A nanobody against a deazaflavin-dependent nitroreductase family protein

The nanobody covered a patch of its target, a deazaflavin-dependent nitroreductase family protein from Mycobacteriales, where the end of a helix met several strands and an arginine-bearing loop. This surface offered exposed backbone, small nonpolar side chains and charges of both signs. The structures and binding effects described here, however plausible, were computed rather than measured.

Target sequence: MPFPVVLARFNRHVTNRLAMLAAGRVPGYGIVVHKGRRSGNVYQTPVNVFPDGSGGYRIALTYGTGSDWVQNVLAAGECTLETRGTAVTLVNPVVETDRRYGWAPPFARLVLRAINAPHCLHCRAE

Starting nanobody: QVQLVETGGGLVQPGGSLRLSCAASGFTLEYAAMGWARQVPGKGLEWVSRIDVDGDAKYQDSVKGRFTISRDNAKSTVYLQMNSLKPEDTAVYYCAKERPLSTKNPYLWGQGTQVTVSS

Folding the sequences together gives this model.
């Protein structure tokens, strides 16, 4: 069953505060720092993120490819990922889709399939 | 990947004109502040012009009135129209993309294009 639309429209300020408290508590979590492409404001968006084993990262697109943070990162060609108290500049964002969820670790695949989220953002660490 | 490729340089006589182009890929030009800098022989890298996301342009005093920066977001290209060229404008010209979230590398640079103004 897909996520309700109300979750996709969740208030950035409320969501960011609650999710920042949760970041780093569960394996595969991080915070994407991105700049609004129209506003110029800096935003923080909690995400599920998985190392690719080759110096890059795949970020689950649980609210789809059209979400504001995804569009901001694609427009800039970069973002910052904060995870476990360190910050990494991510570059070359590319949307990848795999309905078999091969891009995700096994422990995440059931959840990602249940929410119908086959897309990830694949980035390289700078 | 983010790339900037400059073209349009060359040899020109004093008083002449050149138009530099900067082809951008790997990001959406519309939402980026862009600029031009130049490496003058025997001197360091110096800023030439900047255009923000709203199209507002700024220029170094020595080129004001002679150079015009512009952008074509549909073609993902930034231009520098250089008129009334002088020998002191001889330099390698670089296109630059601002990186507002990076303190270590605040600009991404192209490979540069040579402009030579000589009699």
């Amino acid at each position: 069953m897909p996520f309700p639309v109300v979750l996709a429209r969740f208030n950035r300020h409320v969501t960011n505060r609650l999710a920042m408290l949760a970041a780093g508590r569960v394996p595969g979590y991080g915070i994407v720092v991105h700049k609004g492409r129209r506003s110029g404001n800096v935003y923080q968006t909690p995400v599920n993120v998985f190392p690719d084993g080759s110096g890059g990262y795949r970020i689950a697109l649980t609210y789809g490819t059209g979400s504001d943070w995804v569009q901001n990162v694609l427009a800039a060609g970069e973002c910052t990922l904060e995870t476990r108290g360190t910050a990494v500049t991510l570059v070359n964002p590319v949307v990848e889709t795999d309905r078999r969820y091969g891009w995700a670790p096994p422990f995440a695949r059931l959840v990602l399939r249940a929410i119908n989220a086959p897309h990830c953002l694949h980035c390289r660490a700078e | 990947q983010v790339q900037l490729v400059e073209t349009g340089g060359g040899l020109v006589q004093p008083g002449g004109s050149l138009r530099l182009s900067c082809a951008a890929s790997g990001f959406t030009l519309e939402y980026a502040a862009m600029g031009w800098a130049r490496q003058v022989p025997g001197k360091g890298l110096e800023w030439v012009s900047r255009i923000d996301v709203d199209g507002d342009a700024k220029y170094q005093d020595s080129v004001k009135g002679r150079f015009t920066i512009s952008r074509d977001n549909a073609k993902s290209t930034v231009y520098l129209q250089m008129n009334s060229l002088k020998p002191e404008d001889t330099a390698v010209y670089y296109c630059a993309k601002e990186r507002p979230l990076s303190t270590k590398n605040p600009y991404l640079w192209g490979q540069g294009t040579q402009v030579t103004v000589s009699s």

Residues are numbered sequentially along each chain, not by an antibody scheme. Each step changed one nanobody residue and was compared with the baseline, the best design up to that point.

The first step, N105E, replaced a CDR3 asparagine that only grazed target E126. The mutant was predicted to bind far less avidly than the baseline and was set aside. No reliable model of its complex emerged, but a new carboxylate close to E126 would plausibly have been repelled.

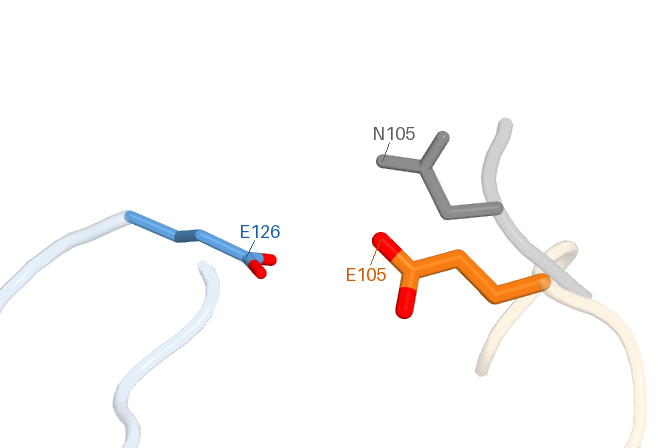
N105E beside target E126, with the old side chain in gray, the new one in orange and the target in blue. These views use one predicted model apiece and draw its polar contacts as dashes; the text counts only contacts that most of the models share.

F27T altered a CDR1 phenylalanine in light contact with target L74, A75, A76 and G77. The change likely disfavored complex formation, by a large computed margin. The variant could not be placed with confidence. The ring may have supported the shape of CDR1 in a way that a small polar residue could not.

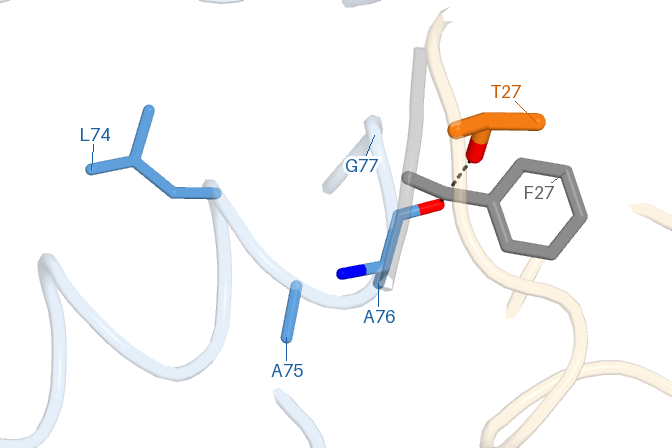
F27T with target L74, A75, A76 and G77.

R99Y exchanged a CDR3 arginine that lay against target E78 and formed salt bridges with E78 and E126. Here, predicted binding suffered severely. No dependable bound arrangement was found, and the probable reason was that neutral tyrosine could not balance the acidic patch.

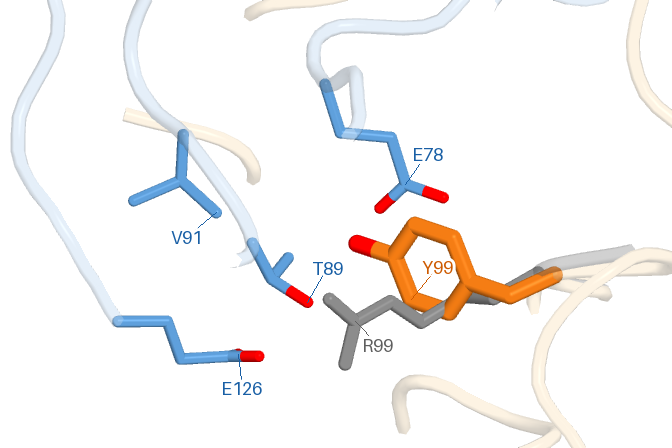
R99Y, laid onto the earlier design's pose, with target E78, T89, V91 and E126.

T28I changed a CDR1 threonine that rested on target A75 and shared a backbone-to-backbone hydrogen bond with it. What this did, in the model, was boost binding, and the variant became the baseline. Isoleucine kept the same contacts, while nanobody Y31 now also leaned on A75. A nonpolar branched side chain may have fitted the helix end more comfortably.

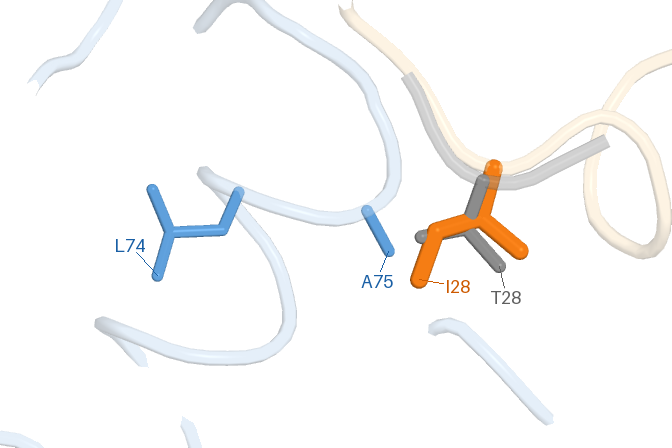
T28I with target L74 and A75.

P100V replaced a CDR3 proline lying against target K35. Relative to the baseline, it did essentially nothing to predicted binding, and proline stayed. Valine touched target K35, A76 and E78 and hydrogen-bonded to E78 through its backbone, while nanobody L101 reached target C79. However, nanobody V2 and Y31 lost contact with target G77 and A75, respectively, so gains and losses may have cancelled.

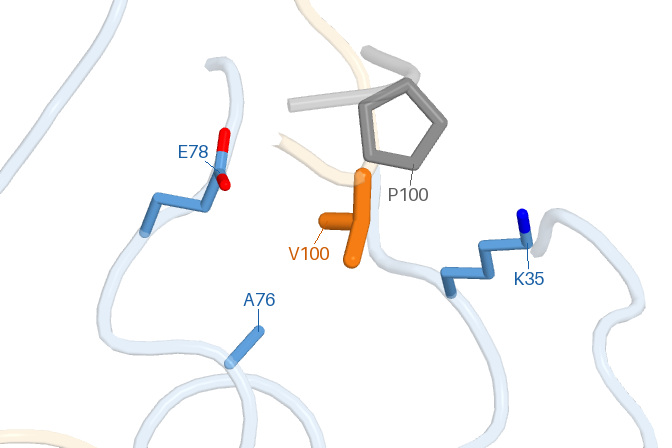
P100V with target K35, A76 and E78.

I28M exchanged the isoleucine seated on target A75. The mutant was expected to bind less avidly than the baseline and was dropped. Methionine preserved both the packing and the backbone hydrogen bond, so the contacts did not explain the loss, though its greater flexibility may have carried a cost.

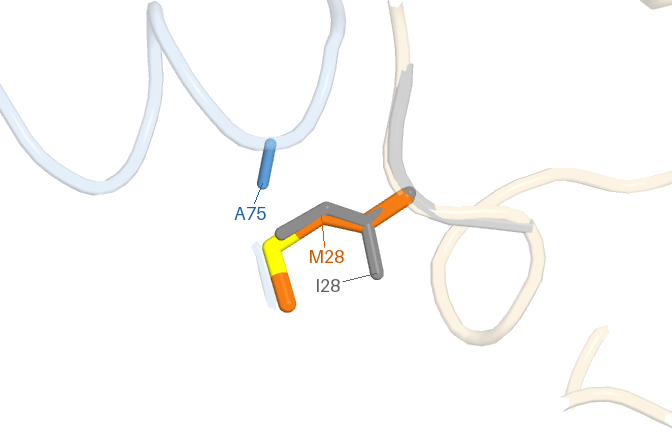
I28M with target A75, the old binder laid onto the new pose.

Y31E changed a CDR1 tyrosine that lay against target R37, R38 and A75 and hydrogen-bonded to R38. By prediction, the change strongly disfavored complex formation. It yielded no trustworthy bound structure. Although glutamate might seem a natural partner for arginines, its charge apparently could not substitute for the broad face of the ring.

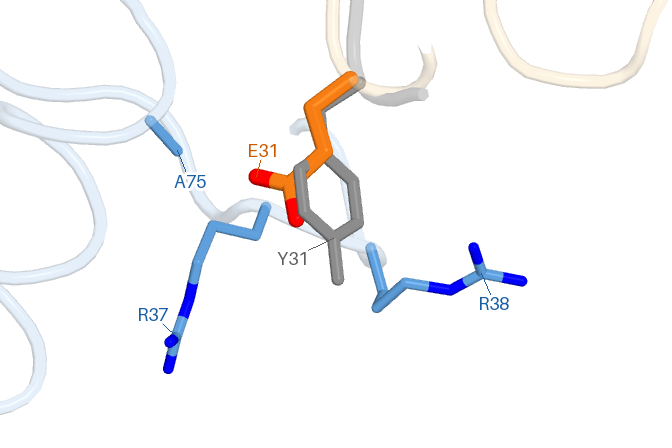
Y31E with target R37, R38 and A75.

Y31V put a small nonpolar residue in place of the same tyrosine, which spanned the target's arginine loop and helix end. Modelled binding suffered, and tyrosine was retained. Valine still touched target R37 and A75 but made no contact with R38, presumably because it was short and lacked a hydroxyl.

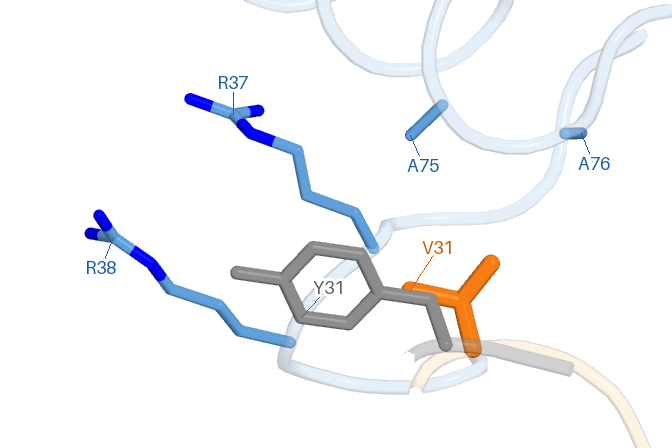
Y31V with target R37, R38, A75 and A76.

R99F returned to the arginine paired with target E78 and E126. Its computed effect was to reduce binding sharply. As with tyrosine, no convincing complex resulted, suggesting that aromatic bulk was no replacement for the salt bridges.

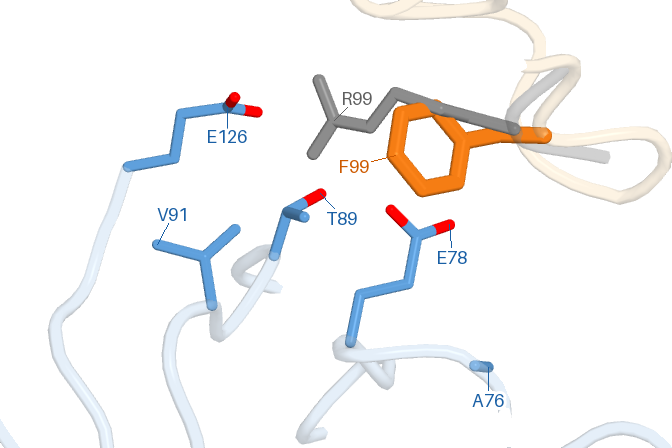
R99F, laid onto the earlier design's pose, with target A76, E78, T89, V91 and E126.

S102N altered a CDR3 serine that only brushed target T89 and E126. What the variant did to predicted binding was improve it greatly, and it became the baseline, carrying T28I along. Asparagine touched the same residues just as lightly, and nanobody V2 lost its contact with target G77. The contacts thus left the gain unexplained, although the amide might have steadied the loop.

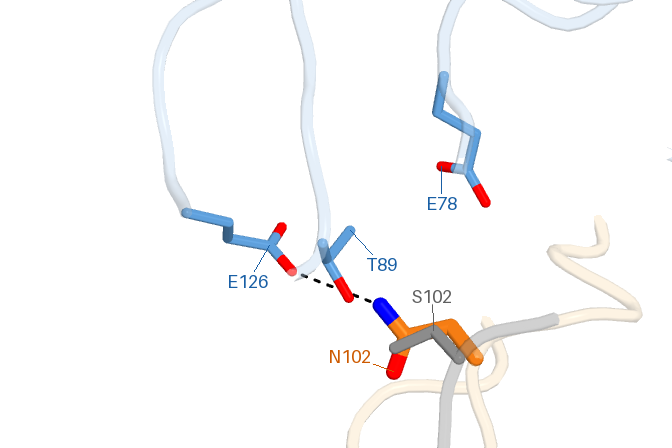
S102N with target E78, T89 and E126.

V53T changed a CDR2 valine that had no persistent contact with the target. The mutant was expected to bind about as well as the baseline and was not adopted. Threonine likewise stayed clear of the target, which probably explained the tolerance. Elsewhere, nanobody Q1 settled against target N92, and Y31 of the nanobody lost its packing against target R38 and A75.

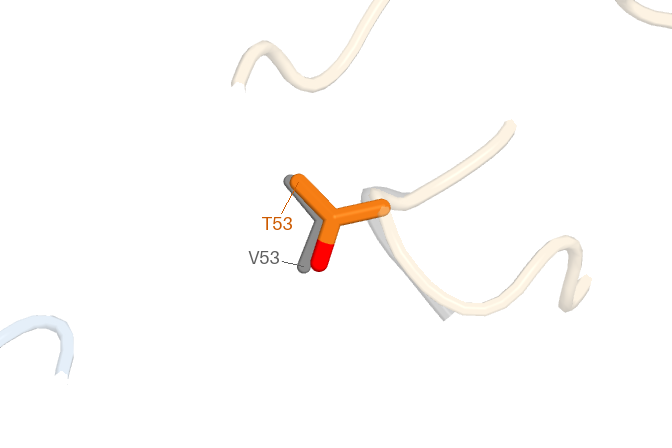
V53T, with no target residue close enough to be drawn.

Y31N substituted a short amide for the tyrosine contacting target R37, R38 and A75. This likely disfavored complex formation, and the predicted loss was large. Asparagine touched R37 and hydrogen-bonded to its backbone but engaged neither R38 nor A75. Nanobody K97 lost its hydrogen bond to target A76, nanobody Q1 traded its bond to target N92 for packing, and nanobody N102 gained a hydrogen bond to target T89. The new contacts seemingly could not make up for those given up.

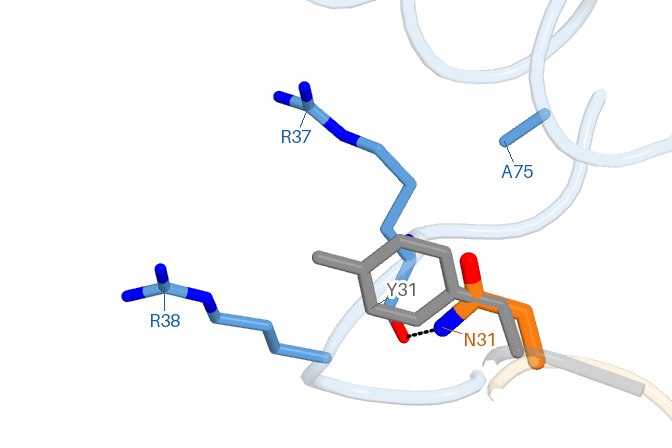
Y31N with target R37, R38 and A75.

Y31W placed a larger ring where tyrosine had met target R37, R38 and A75. With this change, computed binding suffered, and the baseline stood. Tryptophan lay against the arginines but lacked the hydrogen bond to R38 and the contact with A75. Aromatic character alone therefore appeared insufficient.

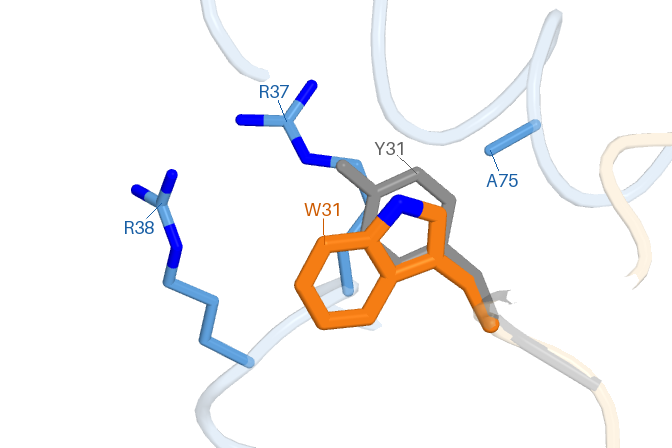
Y31W with target R37, R38 and A75, the old binder laid onto the new pose.

R99K offered a different positive side chain in place of the arginine bridging target E78 and E126. What it did was cut predicted binding steeply. The variant had no well-defined position on the target. Since the charge was conserved, the site probably depended on the reach and forked hydrogen bonding of the guanidinium group, which tyrosine and phenylalanine also lacked.

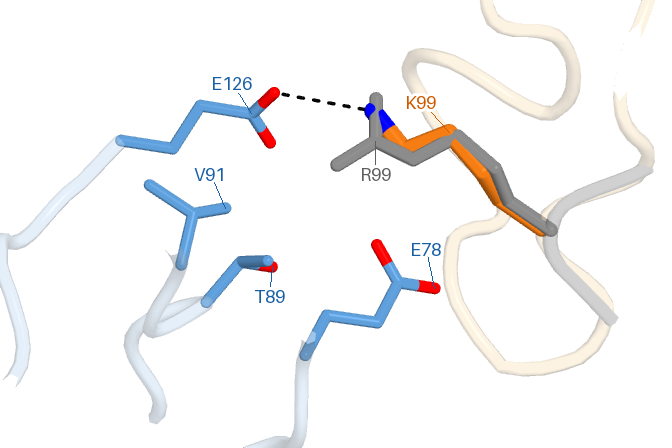
R99K with target E78, T89, V91 and E126.

I28T restored threonine where isoleucine rested on target A75, now with N102 present in the nanobody. The effect on modelled binding was essentially nil, and isoleucine stayed. Threonine kept the packing and the backbone hydrogen bond, though nanobody Y31 lost touch with A75. The earlier advantage of isoleucine may therefore have depended on the rest of the sequence.

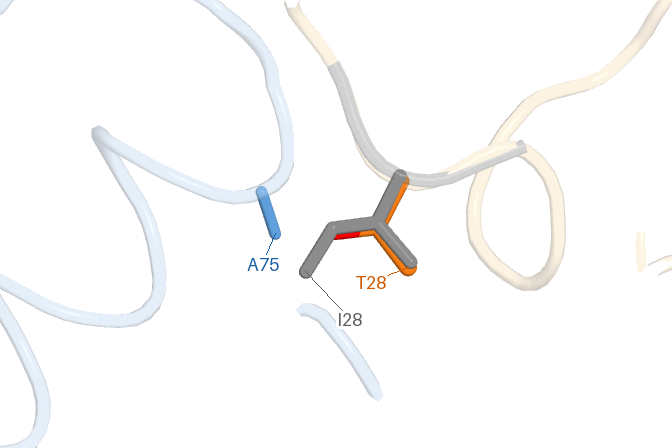
I28T with target A75.

K97W replaced a CDR3 lysine that hydrogen-bonded to the backbone of target A76. The mutant was predicted to bind far less avidly than the baseline and was not kept. No credible complex was obtained. A rigid indole probably could not reproduce the bond made by the slender lysine, and it may have crowded the helix end.

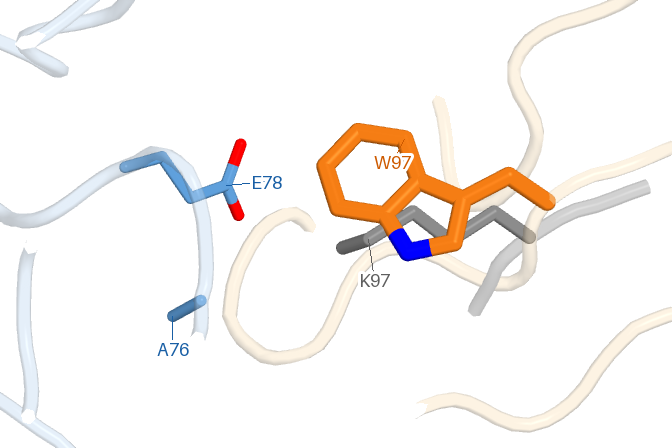
K97W with target A76 and E78.

The best design overall was T28I+S102N. It was predicted to bind far better than the starting nanobody, with moderate confidence in the modelled interface.

Final nanobody: QVQLVETGGGLVQPGGSLRLSCAASGFILEYAAMGWARQVPGKGLEWVSRIDVDGDAKYQDSVKGRFTISRDNAKSTVYLQMNSLKPEDTAVYYCAKERPLNTKNPYLWGQGTQVTVSS

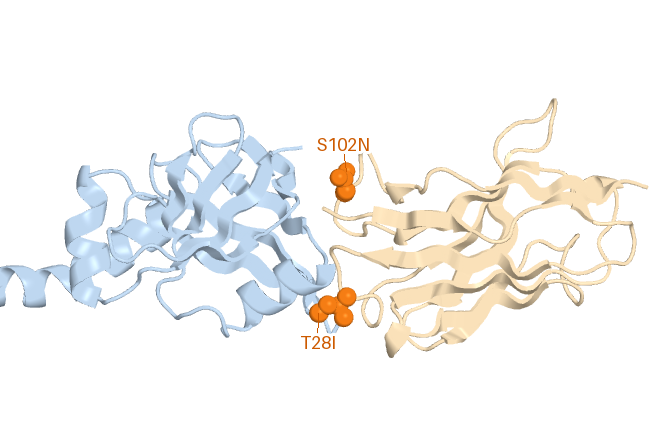
The whole final complex, with the target in pale blue, the nanobody in pale orange and its I28 and N102 side chains as orange spheres.

Taken together, the predictions favored a binder with arginine at 99 to pair with target E78 and E126, lysine at 97 to reach the backbone of target A76, and tyrosine at 31 to lie against target R37 and R38 while hydrogen-bonding to the latter. At the target's helix end, they favored phenylalanine at binder position 27 and a beta-branched residue at 28, with isoleucine matching or bettering threonine. Asparagine was strongly preferred to serine at 102, despite its slight contact. Nanobody L101, against target V33, H34, K35 and V42, and nanobody Q1, bonded to target N92 and R124, also contributed contacts but were never varied.

The predictions tolerated valine at binder position 100 and threonine at 53. They argued against glutamate at 105, threonine at 27, methionine at 28, tryptophan at 97 and every replacement tried at 31 and 99, even those that preserved aromatic character or positive charge.